Student: How does an antibody grip a largely helical surface where arginines and aspartates sit beside hydrophobic side chains? Our target is a DUF5615 domain-containing protein from Phycisphaerae.

Target: MKVLLDENLPHDLRRLIVGRDCFTVAYMKWNGLTNGKLLATAADAGFDVMLTLDAGIEFQHDVRQLPLSVMIVRARTSDMDDLAPLVPAILQHLAKLEPRSVVKVS

Starting antibody Fv: VH: QVQLQQPGAELVKPGASVKLSCKASGYDTEYGFTHWVKQRPGHGLEWIGEIFREFGPTNYNEKIQKKATLTADKSSSTAFMQLSSLTSEDSAVYYCARTLGKSDQLVWGAGTTVTVSS VL: DILLTQSPAILSVSPGERVSFSCRASQSVGKYLHWYQQRTNGSPRLLIKYAKTKVSGIPSRFSGSGSGTDFTLSINSVESEDIANYYCQQDLFNHDTFGSGTKLEIK

Predicted starting complex, target first:
Amino acid sequence: MKVLLDENLPHDLRRLIVGRDCFTVAYMKWNGLTNGKLLATAADAGFDVMLTLDAGIEFQHDVRQLPLSVMIVRARTSDMDDLAPLVPAILQHLAKLEPRSVVKVS
Amino acid sequence: QVQLQQPGAELVKPGASVKLSCKASGYDTEYGFTHWVKQRPGHGLEWIGEIFREFGPTNYNEKIQKKATLTADKSSSTAFMQLSSLTSEDSAVYYCARTLGKSDQLVWGAGTTVTVSS
Amino acid sequence: DILLTQSPAILSVSPGERVSFSCRASQSVGKYLHWYQQRTNGSPRLLIKYAKTKVSGIPSRFSGSGSGTDFTLSINSVESEDIANYYCQQDLFNHDTFGSGTKLEIK
């Protein structure tokens, strides 16, 4: 499973996504792409899921036609102290991930 | 302030194992990684791996032969590194360093000097 | 994989001189390049994070610059307590990498 972390997630979160091939937008050099362009580019590169804090993706796109799965992480802030407690739930949902689906984790 | 406590020295025989400790002191309530770094005499710094104390996931440097096993005890705020099948090439200072996620700080221990001698 | 090349291996300068340390990455690391100081018999100490951001408590004479593949640590007026080894480090890729180091000597 190939996992992409959106720019709005802290870079060190990648180190907690164990057992998967996890990359950041910065690593891929995809900084500054719009959500639609980023999702299409990620799908073309073989990513299975993008993790993001941006809940607006669900309202900006037809979820039935997403090119890959999106996991919306619902944390209070982008700080690791608020994201780290969600990692067990993130990993559980990644293990059950349906293709081209939207998953919310809180 | 968070401080990391490491034993000063360990003398071990070739072929043996040693378990090095890295204990956080003070009120360390933040989430963060504990990293381990090797430094042989006259050499630079080499990253060995990391552990996330709170959940236990580990990452290791794939470019070097694995000799280390990282573990942690959340209740004692202690991270451990066990080094196995020691040779003279493993004689080095071993540092731990802890990232503090909320304060965005990096704290280093004083290092443990491991000497592998017959 | 990423190789961080530091040059020169030894810098020898007089007190009060300006000195610059070079770090070159074999591939772009963006801003994910950090600088450490290590005095003899001491632990590494983080000076600069993300190429340019000085860590709290680091003297104003230290500064960092660069992005991508070419990075510089500068000391605008070297003091005797700056005698140390200086390492660059990247954390963009899957495992952290340290550079080979540059030793600063005061003549």
């Amino acid at each position: 499973m190939k996992v992409l972390l959106d720019e709005n997630l802290p870079h060190d979160l990648r180190r907690l996504i164990v057992g998967r091939d996890c990359f950041t937008v910065a690593y891929m050099k995809w900084n500054g792409l719009t959500n639609g362009k980023l999702l299409a580019t990620a799908a073309d590169a073989g990513f299975d899921v993008m993790l993001t804090l941006d809940a607006g993706i669900e309202f900006q796109h037809d979820v039935r036609q997403l090119p890959l799965s999106v996991m919306i992480v619902r944390a209070r802030t982008s700080d690791m102290d608020d994201l780290a407690p969600l990692v067990p739930a993130i990993l559980q949902h990644l293990a059950k991930l349906e293709p081209r689906s939207v998953v919310k984790v809180s | 302030q968070v401080q990391l406590q490491q034993p000063g020295a360990e003398l071990v025989k070739p072929g043996a194992s040693v378990k090095l400790s890295c204990k956080a002191s003070g009120y360390d309530t933040e989430y963060g990684f504990t990293h381990w770094v090797k430094q042989r005499p006259g050499h630079g710094l080499e990253w060995i791996g990391e552990i996330f104390r709170e959940f236990g996931p580990t990452n290791y440097n794939e470019k070097i032969q694995k000799k280390a096993t990282l573990t942690a005890d959340k209740s004692s705020s202690t991270a451990f590194m066990q080094l196995s099948s020691l040779t003279s090439e493993d004689s080095a200072v071993y540092y731990c360093a802890r990232t503090l996620g909320k304060s965005d700080q990096l704290v280093w221990g004083a290092g443990t000097t491991v000497t592998v001698s017959s | 994989d990423i190789l961080l090349t530091q040059s020169p291996a030894i810098l020898s300068v007089s007190p009060g001189e300006r000195v610059s340390f070079s770090c070159r990455a074999s591939q772009s690391v963006g801003k994910y390049l950090h600088w450490y100081q290590q005095r003899t018999n001491g632990s590494p100490r983080l000076l600069i994070k993300y190429a340019k951001t000085k860590v709290s408590g680091i003297p104003s004479r230290f500064s960092g610059s660069g992005s991508g593949t070419d990075f510089t640590l500068s000391i605008n007026s070297v003091e005797s307590e700056d005698i140390a080894n200086y390492y660059c480090q990247q954390d963009l890729f899957n495992h952290d990498t340290f550079g080979s180091g540059t030793k600063l000597e005061i003549k």

Tutor: It has to satisfy the charges while covering the nonpolar patches. Every structure and effect here is a computer prediction, with no laboratory measurement behind it. Numbering runs sequentially along each chain; antibody residues are marked heavy or light, and the rest are the target's.

Initially, heavy E50 and light D96 form salt bridges with R15, heavy F33 and F52 cover L16, and light CDR-L3 hydrogen-bonds to H11 and R14. Each mutant is compared with the parent, the best design so far.

Student: What does heavy T99Y do?

Tutor: Computed binding goes down. This CDR-H3 threonine has no steady target contact, and with tyrosine the complex has no reliable pose, so contacts don't explain the loss.

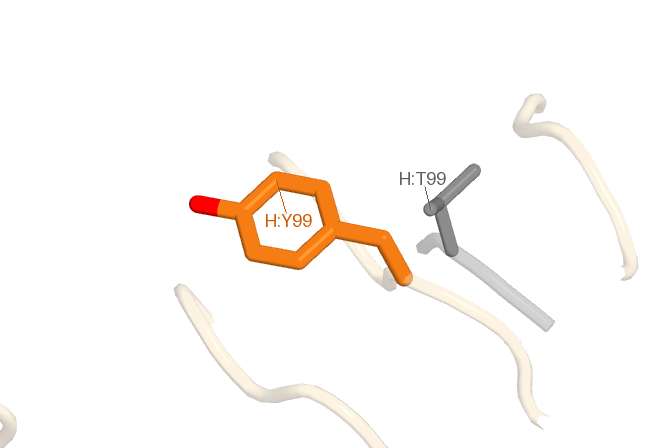
Heavy T99Y, with no target residue close enough to draw; close-ups show old side chains gray, new ones orange and target residues blue. Throughout, dashed lines are the polar contacts of just the one model drawn; the description keeps to bonds found in a majority of the models.

Student: And heavy F55L+T99Y with light L92I+F93M?

Tutor: A predicted gain, making this the parent. In CDR-L3, light I92 gives up A26 but adds backbone hydrogen bonds to H11 and R14, while flexible light M93 reaches F23 as well as Y27. Heavy L55, in CDR-H2, keeps A84 and loses P88; heavy Y99 just grazes D12. A better-seated light loop may be responsible, though no change is isolated.

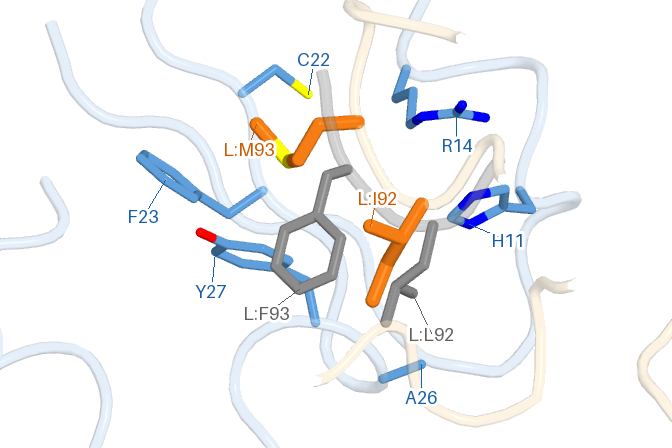
Light L92I+F93M with target H11, R14, F23, A26 and Y27.

Student: What about heavy T29H?

Tutor: Computed binding is about the same, so the parent stays. Neither side chain at this CDR-H1 position touches the target steadily.

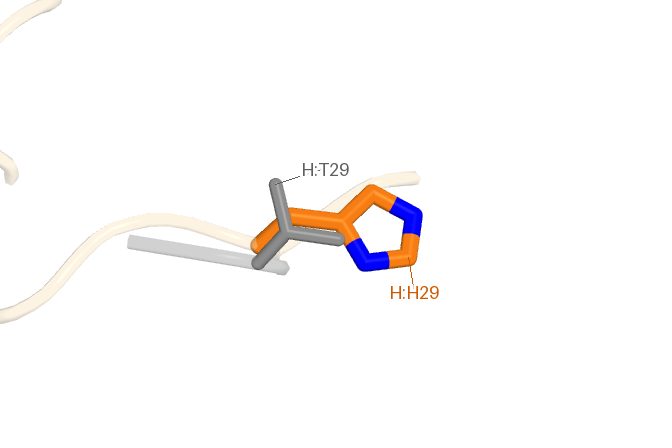
Heavy T29H, with no target residue near enough to show.

Student: Light D91T?

Tutor: It is expected to hurt. Threonine keeps the backbone hydrogen bonds to H11 and R14 and removes a like charge near D12. But it forfeits this parent's salt bridge from light D91 to R15, and light M93 leaves F23. Those losses apparently outweigh the relief.

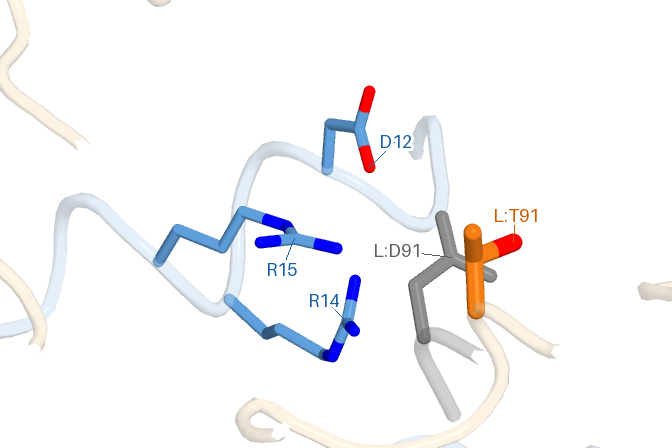
Light D91T with target D12, R14 and R15.

Student: How does heavy F52I fare?

Tutor: Computed binding drops sharply, and no dependable pose remains. The CDR-H2 phenylalanine lies against L16, M80 and A84. Isoleucine is also hydrophobic, so the ring's reach and flat shape probably matter.

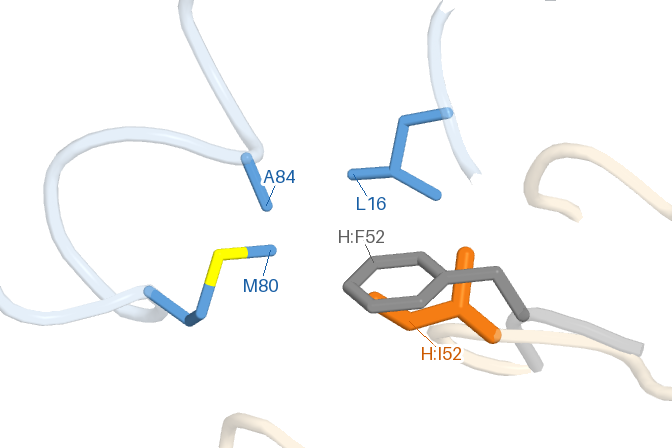
Heavy F52I with target L16, M80 and A84.

Student: Heavy F33Y+F52L with light D96E?

Tutor: A large predicted loss. The changes disturb both rings covering L16 and lengthen an acid paired with R15. Without a credible pose, I can't divide the blame, although replacing heavy F52 is already suspect.

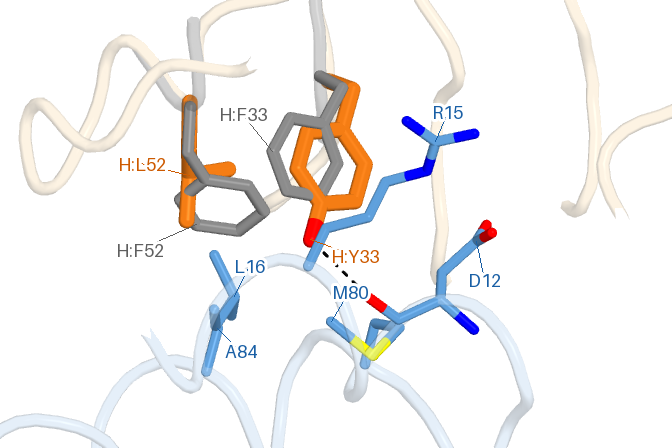
Heavy F33Y+F52L with target R15, L16, M80 and A84.

Student: What happens with heavy Y99V+K102E and light I92P?

Tutor: The mutant is predicted to bind far more weakly, with no settled pose. In the parent, heavy Y99 and K102 only brush D12 and D81. Glutamate might repel D81, and proline, lacking an amide hydrogen, might disrupt the backbone bonding of light I92 to H11 and R14.

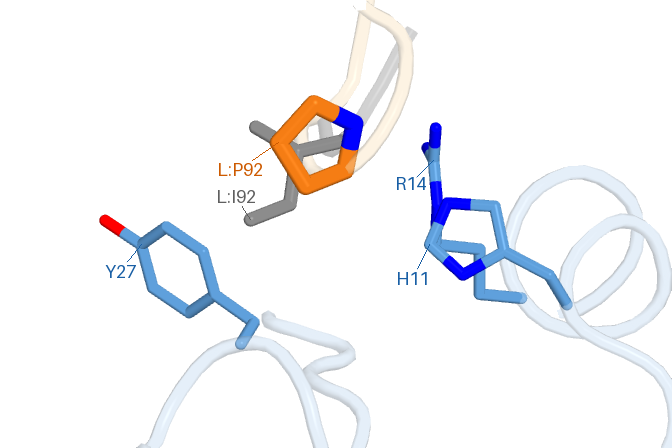
Light I92P with target H11, R14 and Y27.

Student: Heavy K102R with light Q27I+D91E+N94D?

Tutor: That is computed to be strongly unfavorable, despite new salt bridges from heavy R102 to D81 and light D94 to R14. Light E91 loses the R15 bridge while staying near D12, light M93 loses F23, and light I27 drops a faint contact with Y27. Ion pairs may not repay a poorer fit.

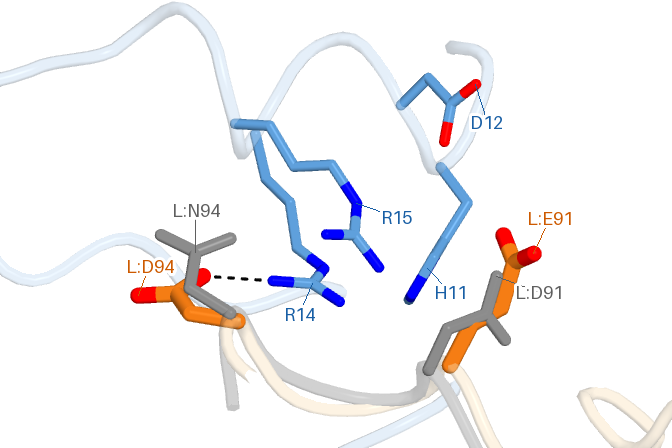
Light D91E+N94D with target H11, D12, R14 and R15.

Student: And heavy Y31R with light S28K+D96G?

Tutor: Computed binding falls. Heavy R31, in CDR-H1, retains the tyrosine's packing and adds a salt bridge to D81. Light K28 loses a marginal touch on K29, and glycine removes light D96's bridge to R15, plausibly the costlier loss.

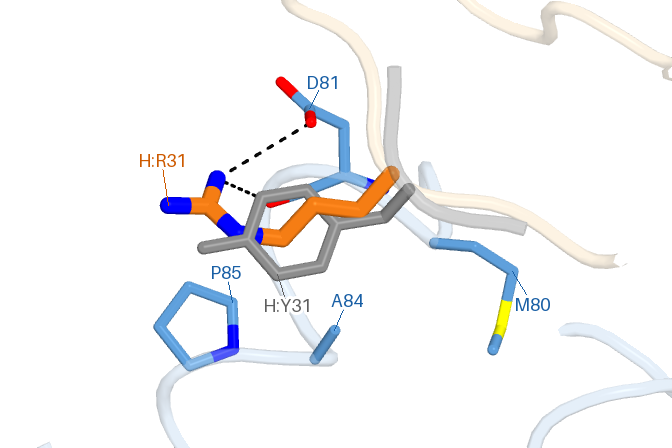
Heavy Y31R with target D81, A84 and P85.

Student: Heavy Y99W+K102F with light Q27G+N94I?

Tutor: A predicted loss. Heavy F102 now packs against D12 and M80, and light I94 against R14 and R15, while heavy W99 and light G27 make no steady contact. Elsewhere, backbone hydrogen bonds to D81 and H11 vanish, as does heavy L55's contact with A84. Nonpolar bulk beside charges may be a poor exchange.

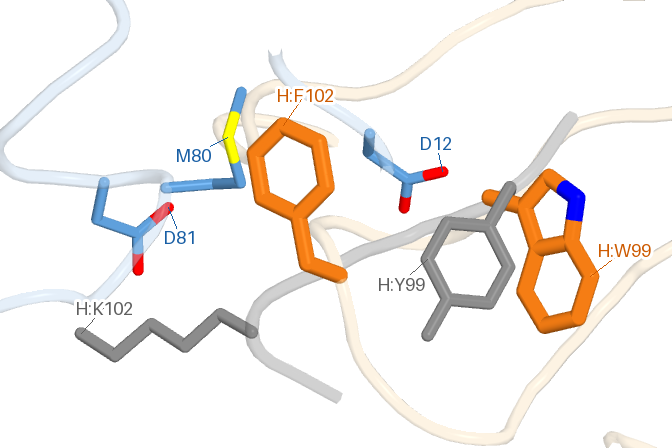
Heavy K102F+Y99W with target D12, M80 and D81, the old binder laid onto the new pose.

Student: What about heavy Y31N+P57V+G101T?

Tutor: Computed binding goes up, and this becomes the parent. Heavy N31 gives up A84 and P85 but adds a side-chain hydrogen bond to D81, whose carboxylate suits an amide donor. Heavy T101 reaches M80, which glycine does not, and heavy V57 stays on L16. Heavy L55 also gains L16 and V87. The three changes share the credit.

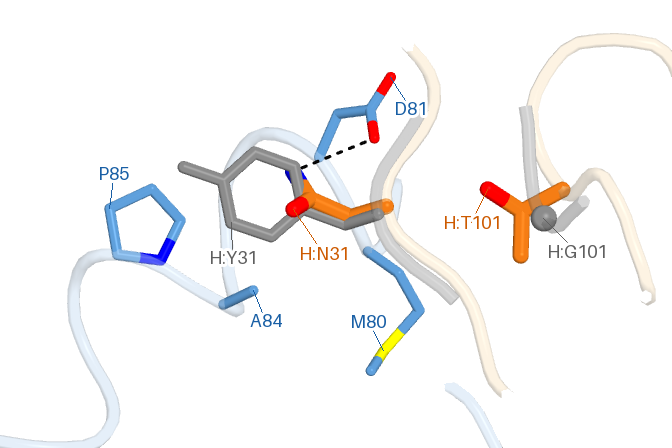
Heavy Y31N+G101T with target M80, D81, A84 and P85.

Student: Light N94Y?

Tutor: It is expected to help, and is carried forward. The CDR-L3 asparagine scarcely reaches R14, whereas tyrosine packs against Y27, and heavy L55 picks up P88. This change stands alone, and ring-against-ring packing is a reasonable explanation.

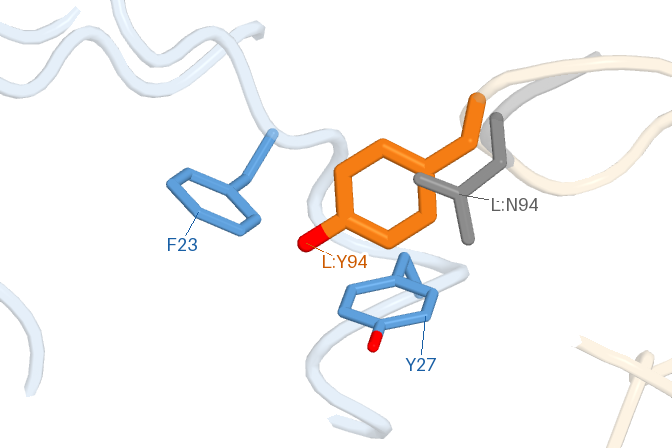
Light N94Y with target F23 and Y27.

Student: Heavy E50Q+L55Y with light Y32R?

Tutor: Computed binding goes down steeply. Neutral heavy Q50 still touches R15 but cannot form the salt bridge. Heavy Y55 trades L16, V87 and P88 for P85. Light R32, in CDR-L1, hydrogen-bonds to H11 but loses A26 and brings positive charge near R14. Any of these could contribute.

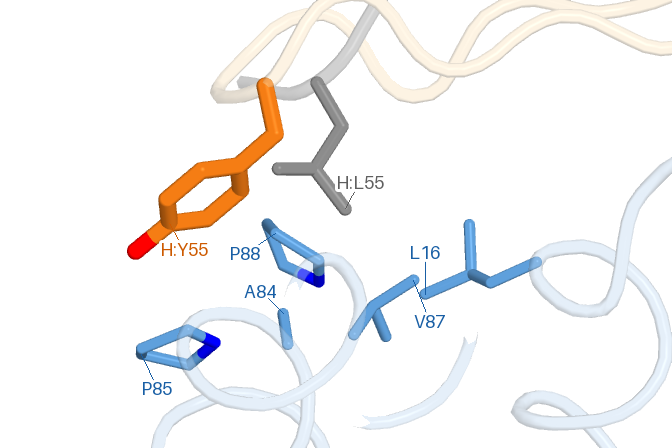
Heavy L55Y with target L16, A84, P85, V87 and P88.

Student: Heavy N31Y+T101S with light I92V+D96L?

Tutor: This is predicted to bind more weakly. Heavy Y31 packs more broadly but lacks the side-chain bond to D81, and heavy S101 touches M80. Light V92 loses the backbone bonds to H11 and R14, and light L96 merely rests against R15. Packing seems not to replace those polar contacts.

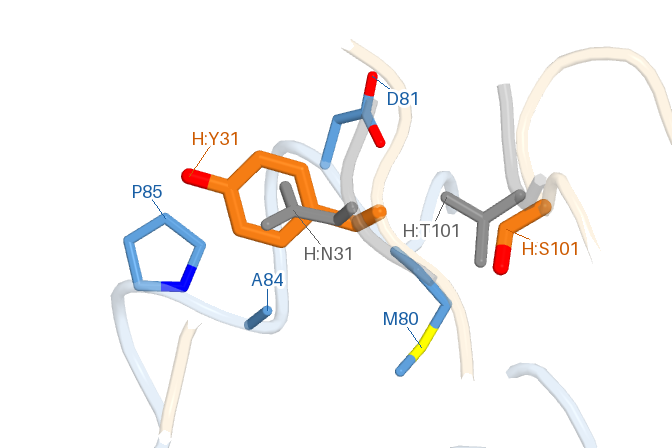
Heavy N31Y+T101S with target M80, D81, A84 and P85.

Student: And heavy F52M+V57I+N59L with light Y32L?

Tutor: The predicted loss is large. Heavy M52 and I57 both keep L16, but methionine misses A84. Heavy L59 cannot make asparagine's hydrogen bond to the R15 backbone, and light L32 loses A26. Heavy L55 also slips off L16 and P88, suggesting a looser hydrophobic cluster.

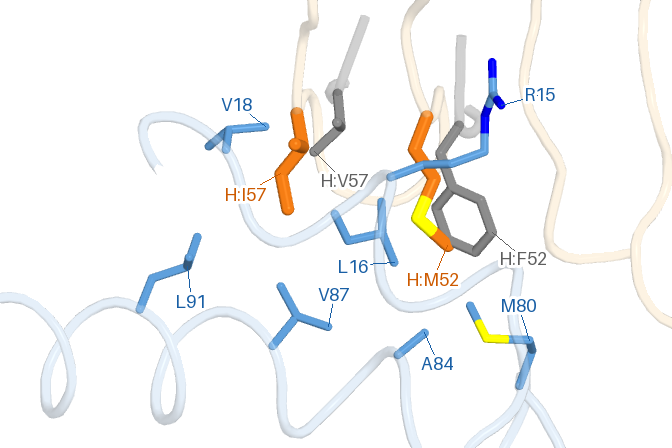
Heavy V57I+F52M with target R15, L16, V18 and A84.

Student: What does light D91K do?

Tutor: It is expected to hurt badly. Lysine removes the like charge beside D12 but creates one beside R15. The position's backbone bond to H11 goes, along with light M93's contact with F23. The arginine appears to matter more here than the nearby acid.

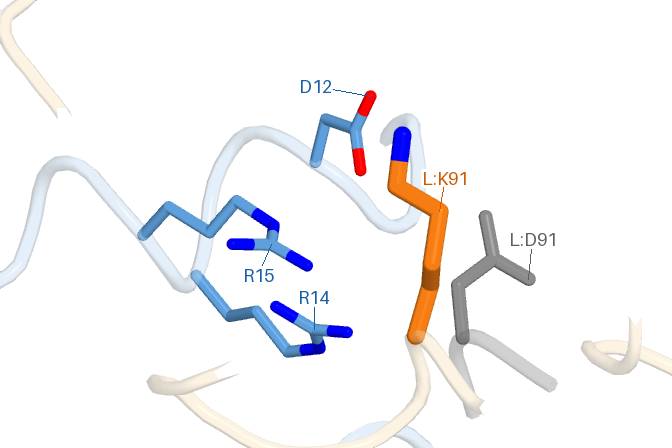
Light D91K with target D12, R14 and R15.

Student: Heavy F33W+F52L with light Y32F+D91N?

Tutor: Computed binding falls a long way, leaving no trustworthy pose. Both rings over L16 are altered, the ring against H11 and A26 loses its hydroxyl, and light 91 loses its charge. Their effects can't be separated.

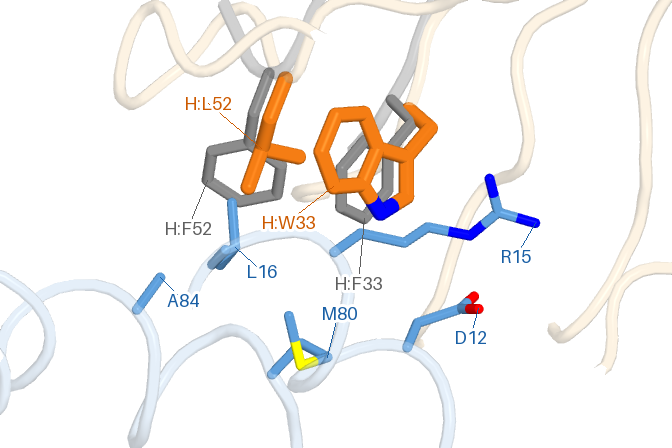
Heavy F33W+F52L with target R15, L16, M80 and A84, the mutant laid onto the parent's pose.

Student: Heavy T29H with light D91T+D96F?

Tutor: That is computed to be very unfavorable. Heavy H29 again makes no steady contact. Light T91 keeps its backbone bonds, but light F96 replaces the R15 salt bridge with packing, and heavy L55 loses A84 and P88. Removing two acids near R15 is the likely cause.

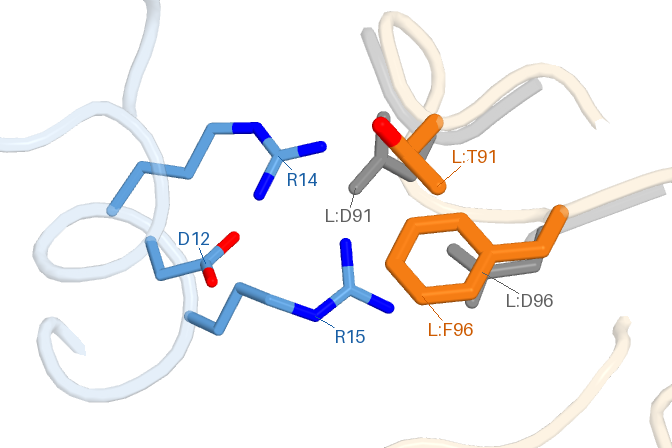
Light D91T+D96F with target D12, R14 and R15.

Student: Which design is best overall?

Tutor: The one carrying heavy Y31N+F55L+P57V+T99Y+G101T and light L92I+F93M+N94Y. It is predicted to bind far more tightly than the start, with a confidently modelled interface.

Final sequence: VH: QVQLQQPGAELVKPGASVKLSCKASGYDTENGFTHWVKQRPGHGLEWIGEIFRELGVTNYNEKIQKKATLTADKSSSTAFMQLSSLTSEDSAVYYCARYLTKSDQLVWGAGTTVTVSS VL: DILLTQSPAILSVSPGERVSFSCRASQSVGKYLHWYQQRTNGSPRLLIKYAKTKVSGIPSRFSGSGSGTDFTLSINSVESEDIANYYCQQDIMYHDTFGSGTKLEIK

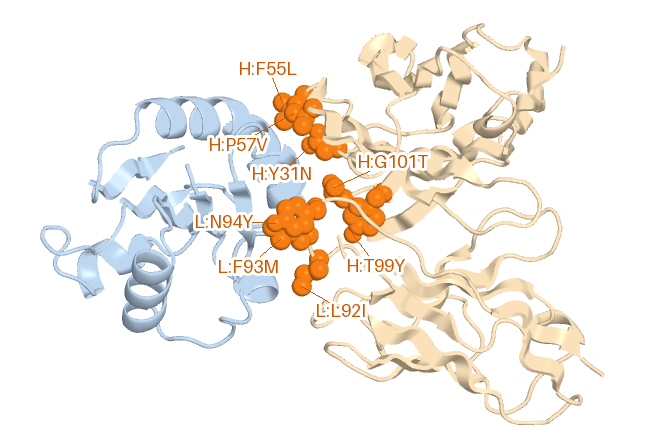
The whole final complex, target pale blue and binder pale orange, with side chains that differ from the start as orange spheres.

Student: So what does this target want?

Tutor: The predictions favor acids around R15: heavy E50 and light D96 as salt-bridge partners, and aspartate at light 91 despite nearby D12. They favor hydrophobic cover from L16 to P88, supplied by phenylalanines at heavy 33 and 52 and aliphatic residues at heavy 55 and 57. Asparagines at heavy 31 and 59 suit D81 and the R15 backbone. On the light chain, I92, M93 and Y94 gather around Y27, Y32 covers H11 and A26, and the CDR-L3 backbone bonds to H11 and R14.

Single changes give the firmest guidance: keep heavy F52 and light D91, and put tyrosine at light 94. The other preferences rest on contacts and combined changes. The predictions argue against positive charge near R14 and R15, against trading those acids for hydrophobic bulk, and against adding salt bridges at the expense of existing contacts.